The target is acyl carrier protein: MSQEAILEKVRSIVTEQLSVEAGEVKPESSFQNDLGADSLDTVELVMALEEAFDIEIPDEAAEGITTVGDAVKYIEDKQA

The starting design is an 80-residue minibinder: SDVEERLRRGETPAQIDRDLAQSYLSVLRQIVDRRRAVEREGKLELLADIERLQREAERKRRELARFIEDERRRQAAAAQ

Folding the sequences together gives this model.
Amino acid sequence: MSQEAILEKVRSIVTEQLSVEAGEVKPESSFQNDLGADSLDTVELVMALEEAFDIEIPDEAAEGITTVGDAVKYIEDKQA
Amino acid sequence: SDVEERLRRGETPAQIDRDLAQSYLSVLRQIVDRRRAVEREGKLELLADIERLQREAERKRRELARFIEDERRRQAAAAQ
């Protein structure tokens, strides 16, 4: 998938999982600081992303995913 | 509760949070694996497993959510 297509799919998932507006979901948006995610939200988000993109996100990688852009980059790297 | 006992034994809230989150994530990953086996290989005998795992996931989700709320209360009390 293109990076832009990945971003749109991630935005849709984040909007649904965190109950935020699509306009709040930008590459620089932090899940915790900007979008209000707690630990439960983070676990559910990681699982939703793994399922949607058919990838695995180990705990170490998940720790490095703090912004929407971080998620998009990780997904792009793993779909190659 | 089990959480209060773990805290008394010297486990940190961050350790407990991580353990509960990983336990929940582990069950979610098992559900995804069974769903794929049903969809891709026709292993319909796994449908009962999926249903059982969904109930277990809900129990773990509630446990994690309760811990997050309890931590918020403990931190609020300590700030006073």

The site on the target is a largely helical, hydrophobic strip (Leu40, Val43, Val46 and Met47) bordered by Ser39 and acidic residues, including Asp38, Glu44, Glu50, Glu51 and Asp54. The binder meets it with its second and third helices. All structures and effects on binding here are computed guesses, presumably reasonable but not measured.

Trial 1 changes the binder's alanine 21 to leucine and arginine 29 to phenylalanine, and is predicted to be very harmful. In the starting design, Ala21 grazes target Val43, while Arg29 forms a salt bridge with target Glu50 and a hydrogen bond to the backbone of Ile57. The variant cannot be placed reliably on the target. Lost polar contacts or crowding by leucine could each be responsible, and the starting design remains the running best.

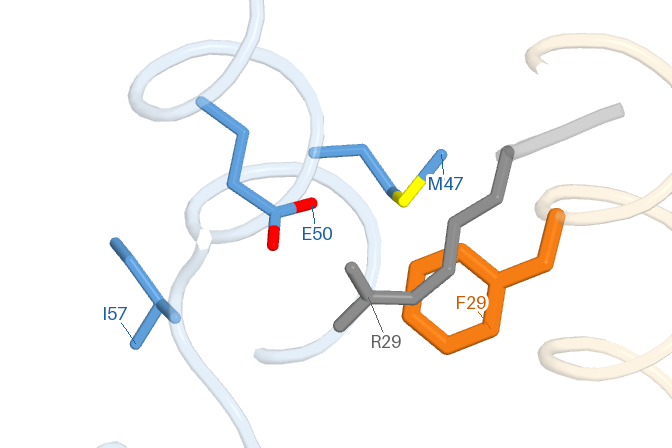
Arginine 29 to phenylalanine, with the old side chain in gray, the new one in orange, and target Met47, Glu50 and Ile57 in blue. These views use one predicted model apiece and draw its polar contacts as dashes; the text follows the consensus of the predictions, so the two can differ.

Trial 2, arginine 61 to glycine, is predicted to destabilize the complex severely. From helix 3, Arg61 rests against target Leu40 and pairs with Glu44. Glycine has no side chain for either job and tends to loosen helices, which may be why no dependable binding geometry emerges.

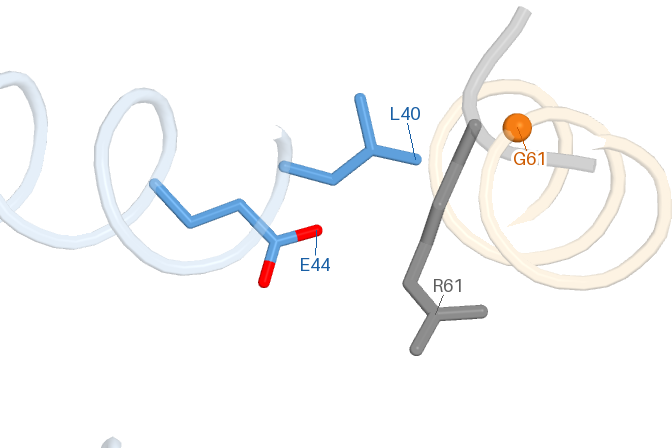
Arginine 61 to glycine, beside target Leu40 and Glu44.

In trial 3, tyrosine 24 to phenylalanine is predicted to diminish binding sharply. This helix 2 tyrosine lies across target Leu40, Val43 and Glu44 and hydrogen-bonds to Glu44. Phenylalanine lacks only the hydroxyl, so that bond probably matters, although the variant's placement is too uncertain to show what the ring does.

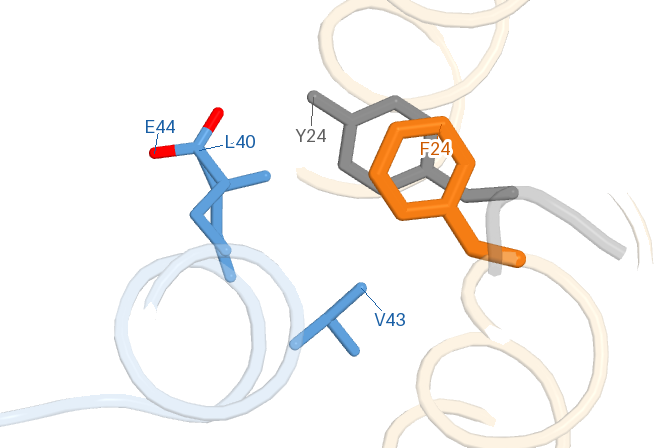
Tyrosine 24 to phenylalanine, overlaid on the earlier pose, with target Leu40, Val43 and Glu44.

Trial 4 combines aspartate 17 to arginine with arginine 61 to glycine, and is predicted to be very harmful. Asp17, on helix 2, hydrogen-bonds to target Ser39 in the running best, but the variant has no trustworthy pose. Gly61 is already very damaging alone, so this says little about Arg17.

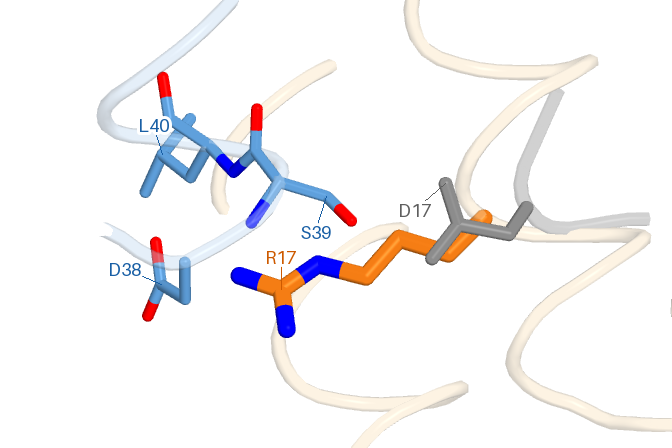
Aspartate 17 to arginine, overlaid on the earlier pose, with target Asp38, Ser39 and Leu40.

Trial 5, glutamine 22 to arginine, is predicted to boost binding. From helix 2, glutamine only brushes target Asp59, whereas arginine forms a salt bridge with target Glu63. A longer, positive side chain appears to suit this acidic edge of the site. Arg22 is carried forward in the new running best.

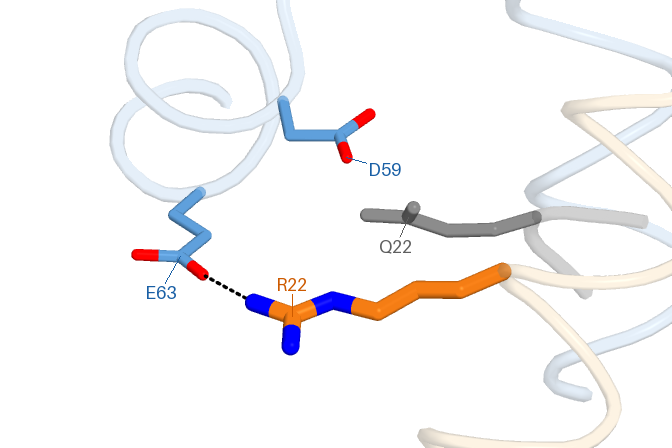
Glutamine 22 to arginine, near target Asp59 and Glu63.

Trial 6 changes leucine 25 to glutamate and is predicted to destabilize the complex greatly. Leu25, on helix 2, sits against target Val43 and Met47. The variant finds no convincing position, plausibly because burying a carboxylate against these hydrophobic residues strips away its water without offering a partner.

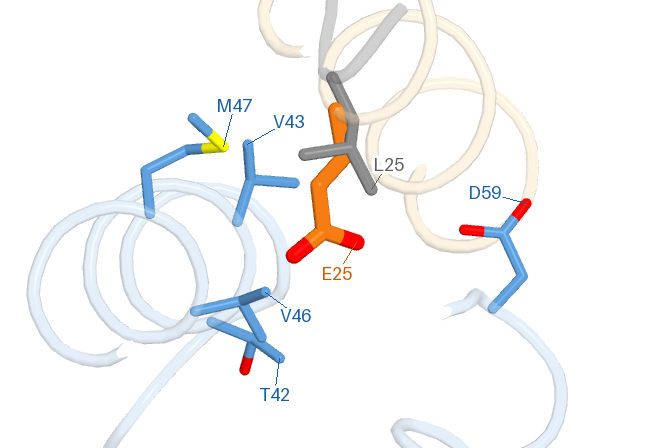
Leucine 25 to glutamate, overlaid on the earlier pose, with target residues including Val43, Val46 and Met47.

Trial 7 pairs valine 32 to arginine with leucine 46 to phenylalanine, and is predicted to stabilize the complex. On helix 2, Val32 scarcely reaches target Met47, but Arg32 lies along Met47 and Glu51 and forms salt bridges with Glu50 and Glu51. Binder Arg36 also gains a bridge to target Glu51. Binder position 46, on helix 3, has no lasting target contact before or after. Arg32 is therefore the likelier contributor, though neither replacement is tested alone. Both join Arg22 in the running best.

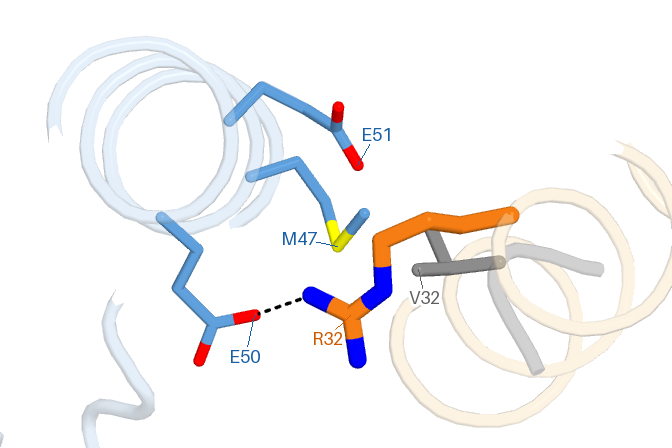
Valine 32 to arginine, with target Met47, Glu50 and Glu51.

In trial 8, glutamate 41 to aspartate plus arginine 73 to alanine is predicted to be harmless. Neither position, on helices 2 and 3 respectively, engages the target steadily in either form. Binder Arg32 loses its contacts with target Glu51, at no evident cost. With no gain, the replacements are not kept.

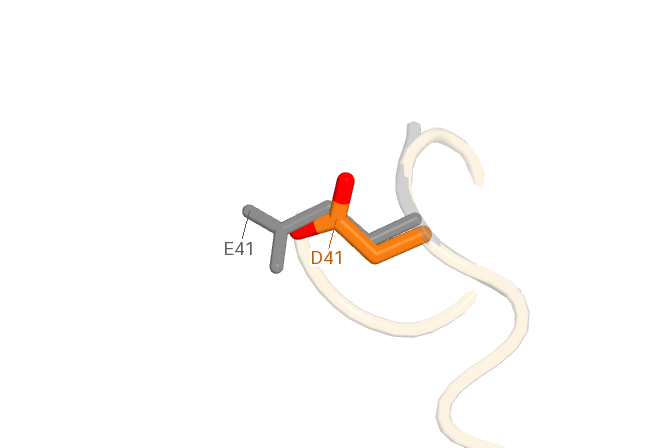
Glutamate 41 to aspartate, with no target residue near enough to draw.

Trial 9, tyrosine 24 to tryptophan with isoleucine 68 to leucine, is predicted to diminish binding greatly. Trp24 keeps touching target Val43 but gives up both packing and hydrogen bonding with Glu44. On helix 3, Ile68 rests on target Asp38 and Leu40, while Leu68 makes no consistent contact. Binder Arg36, Arg61 and Leu64 also lose their links to target Asp54, Glu44 and Leu40, respectively. This spread suggests that one or both new shapes disturb how the helices sit.

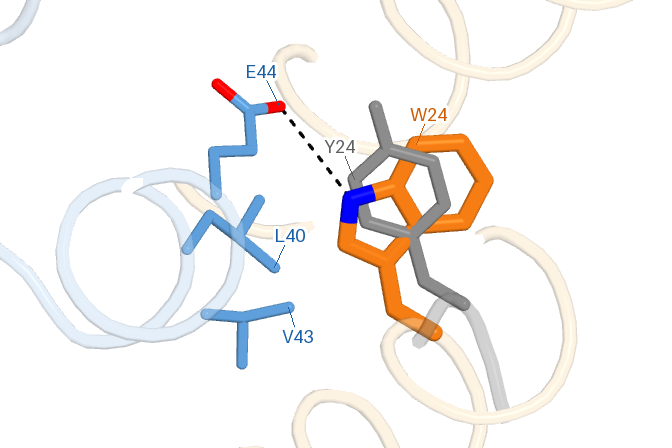
Tyrosine 24 to tryptophan, beside target Leu40, Val43 and Glu44.

Trial 10, leucine 47 to glutamate, is predicted to leave binding about the same. Neither side chain at this helix 3 position makes sustained contact with the target, which probably explains why the same replacement matters so much less here than at binder position 25. The running best keeps leucine.

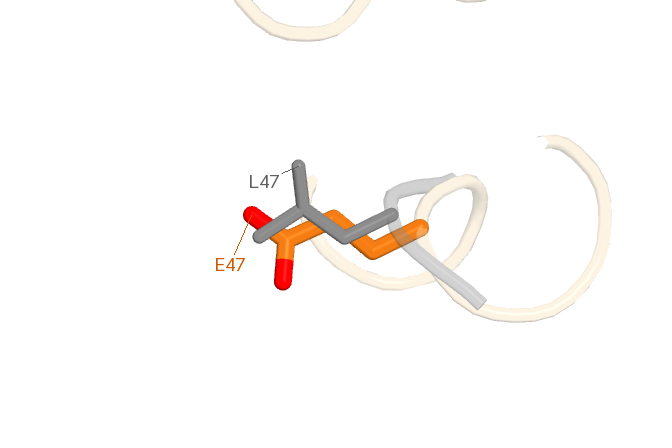
Leucine 47 to glutamate, with no target residue within drawing range.

Trial 11 changes arginine 36 to lysine and is predicted to be harmless. Arg36, on helix 2, bridges to target Glu51 and Asp54, and lysine retains the Asp54 pairing. A positive charge near Asp54 seems sufficient, but lysine offers no advantage and arginine stays.

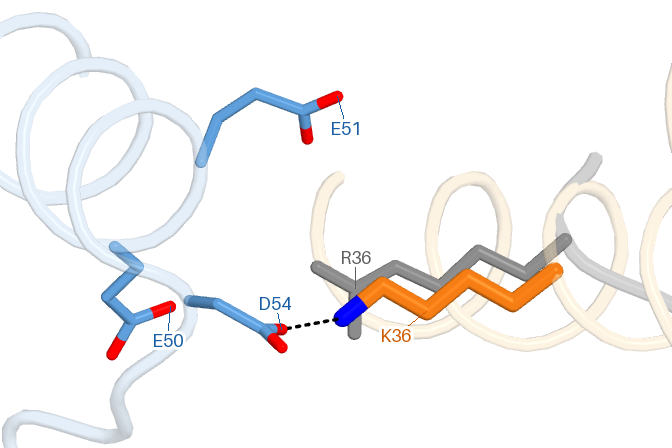
Arginine 36 to lysine, with target Glu50, Glu51 and Asp54.

In trial 12, aspartate 17 to tyrosine together with arginine 22 to histidine is predicted to be very harmful. In place of aspartate's hydrogen bond to target Ser39, Tyr17 leans on that residue and bonds to its backbone. Arg22, which in the running best now pairs with target Asp59, gives way to a histidine that only hydrogen-bonds there. Binder Ile68 shifts from target Asp38 to Ser39, and binder Arg32 loses its bridge to target Glu51. Histidine is mostly neutral, so weaker charge pairing may contribute, as may tyrosine's bulk.

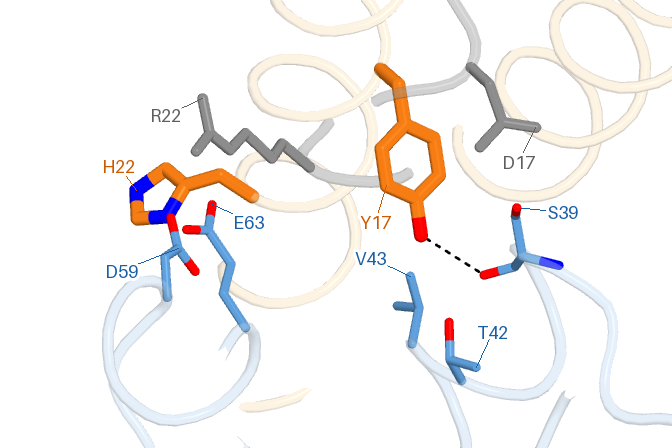
Aspartate 17 to tyrosine and arginine 22 to histidine, with target residues including Ser39, Asp59 and Glu63.

Trial 13, leucine 28 to valine with arginine 32 to asparagine, is predicted to destabilize the complex severely. Val28, on helix 2, touches target Met47 as leucine does, but the short, neutral Asn32 keeps none of arginine's contacts. Binder Tyr24 also stops packing against target Glu44, and binder Arg36 lets go of target Glu51. Position 32 shows the clearest loss, though a poorer fit from valine may add to it.

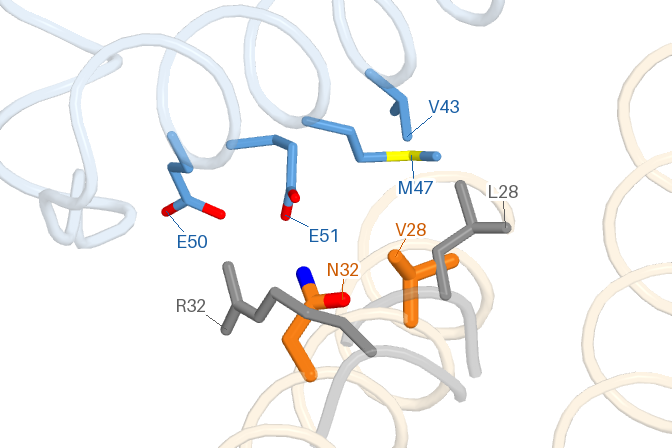
Arginine 32 to asparagine and leucine 28 to valine, with target Val43, Met47, Glu50 and Glu51.

Trial 14 changes aspartate 17 to glutamate and arginine 32 to phenylalanine, and is predicted to diminish binding. Glu17 preserves the hydrogen bond to target Ser39 and adds packing there. Phe32 still covers target Met47 and Glu51 but cannot form salt bridges, and binder Arg36 loses its bridge to Glu51 too. This suggests that packing supplies only part of what Arg32 offers, although Glu17 could share the blame.

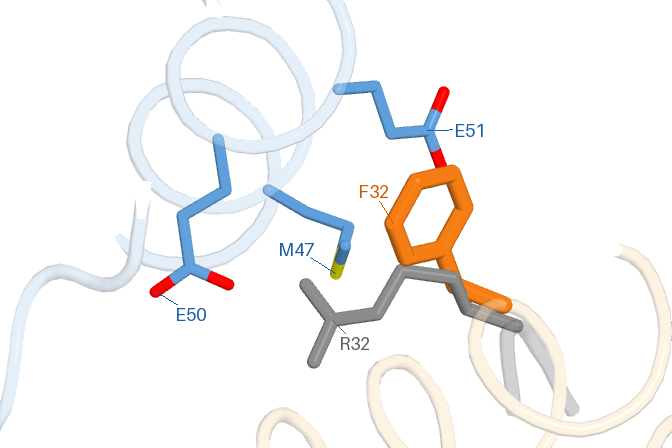
Arginine 32 to phenylalanine, beside target Met47, Glu50 and Glu51.

Trial 15, aspartate 17 to methionine plus arginine 22 to phenylalanine, is predicted to be harmful. Met17 touches target Ser39 without the hydrogen bond, and Phe22 lies against target Asp59 and Glu63 with no charge to offer them. Binder Leu64 and Ile68 gain contact with target Ser39, while binder Tyr24 loses its packing with target Glu44 and binder Arg32 its bridge to target Glu51. The added nonpolar contact apparently does not repay these losses.

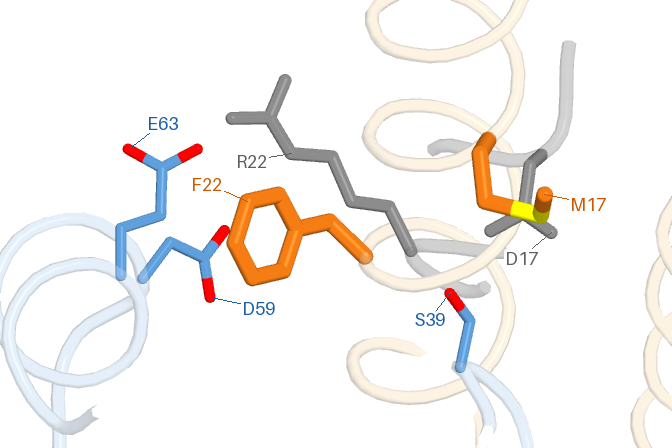
Arginine 22 to phenylalanine and aspartate 17 to methionine, with target Ser39, Asp59 and Glu63.

In trial 16, alanine 65 to glutamate is predicted to be neutral for binding. On helix 3, alanine just skims target Leu40, and the longer glutamate settles against it. Any packing benefit may be offset by bringing negative charge toward an acidic protein. The replacement is not carried forward.

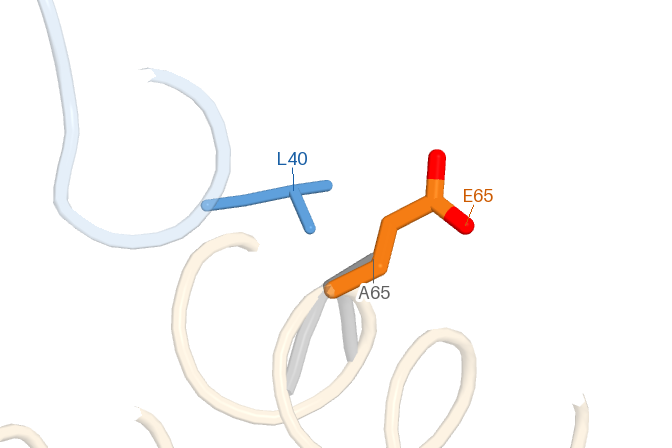
Alanine 65 to glutamate, next to target Leu40.

Trial 17 changes arginine 29 to glutamate and arginine 36 to glutamate, and is predicted to destabilize the complex. In the running best, Arg29 reaches from helix 2 over target Met47, pairs with Glu50 and Asp59, and bonds to the Ile57 backbone. Glu29 instead puts negative charge beside those same acids, and Glu36 does likewise at target Asp54, formerly a salt-bridge partner. Binder Arg32 also disengages from target Glu51. Repulsion replacing attraction is the likely cause.

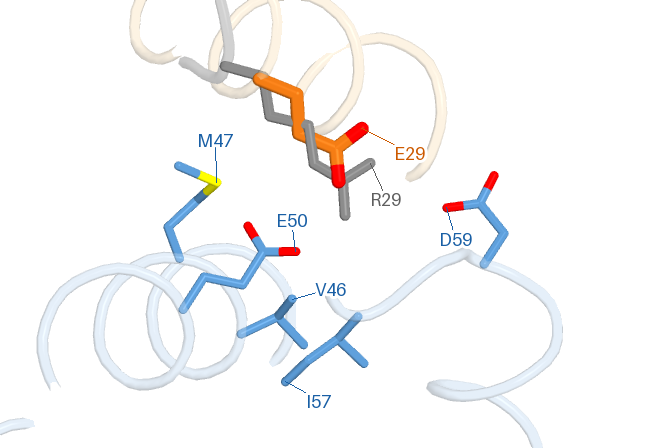
Arginine 29 to glutamate, with target residues including Met47, Glu50, Ile57 and Asp59.

Trial 18, aspartate 17 to leucine with arginine 32 to lysine, is predicted to diminish binding sharply. The binder sits differently on the target: Leu17 trades the Ser39 hydrogen bond for contact with target Leu40 and Val43, while Lys32 pairs with target Asp54 instead of Glu50 and Glu51. Either replacement could drive the shift, so lysine's own effect remains unknown.

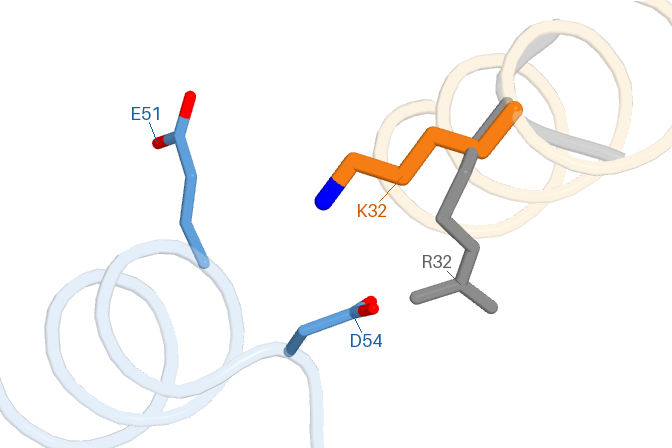
Arginine 32 to lysine, with the old binder overlaid on the new pose, beside target Glu51 and Asp54.

Trial 19 combines leucine 25 to valine with arginine 29 to tyrosine, and is predicted to be harmful. The shorter Val25 reaches target Val43 but no longer Met47. Tyr29 lies against target Met47 and Glu50 and hydrogen-bonds to Glu50, but lacks arginine's salt bridges and backbone bond. Binder Arg32 also loses target Glu51, and binder Arg36 loses target Asp54. Reduced reach and lost charge may both contribute.

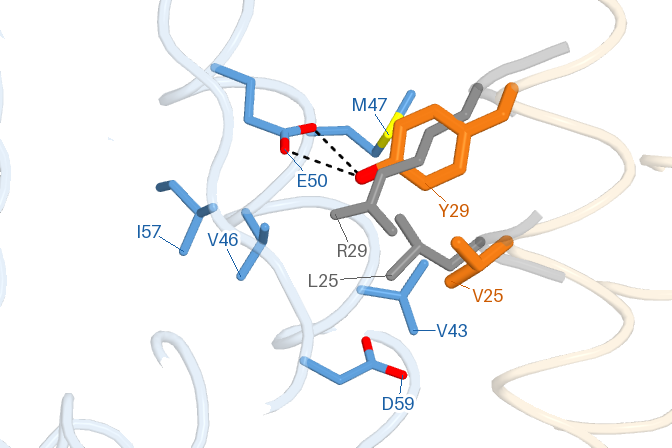
Arginine 29 to tyrosine and leucine 25 to valine, with target residues including Val43, Met47, Glu50 and Asp59.

The overall best is the design from trial 7, carrying glutamine 22 to arginine, valine 32 to arginine and leucine 46 to phenylalanine. It is predicted to be a far better binder than the starting design, and its interface is modelled with confidence.

Its sequence is: SDVEERLRRGETPAQIDRDLARSYLSVLRQIRDRRRAVEREGKLEFLADIERLQREAERKRRELARFIEDERRRQAAAAQ

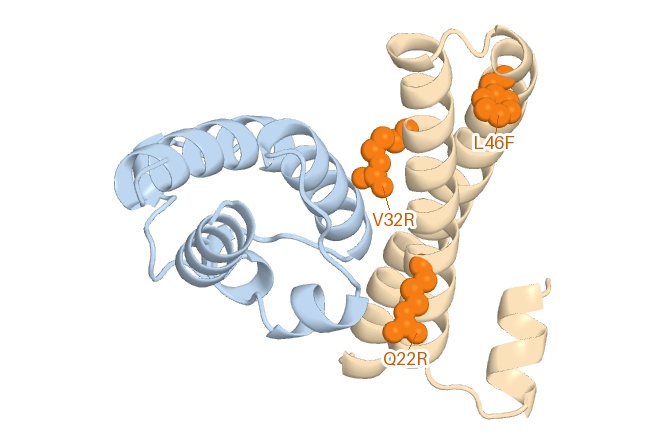
The whole final complex, with the target in pale blue, the binder in pale orange, and side chains that differ from the start as orange spheres.

For this target, the predictions favor a hydrophobic center flanked by long, positive side chains. Binder Leu25 and Leu28 cover the target's Val43 and Met47 patch, while binder Leu64 and Ile68 cover target Leu40. Binder Tyr24 and Arg61 each combine packing with a polar bond to target Glu44, and single replacements support keeping both, along with Leu25. Along the acidic border, arginines at binder positions 18, 22, 29, 32 and 36 engage target Glu63, Asp59, Glu50, Glu51 and Asp54, with lysine tolerated at 36. Aspartate, bonded to target Ser39, is the cautious choice at binder position 17, though it is never replaced alone.

The predictions argue against putting an acid on the Val43 and Met47 patch or directly opposite the target's acids, removing the hydroxyl of binder Tyr24, and trading interface arginines for neutral side chains, even ones that still pack. The replacements tried at binder positions 41, 47, 65 and 73 make little predicted difference.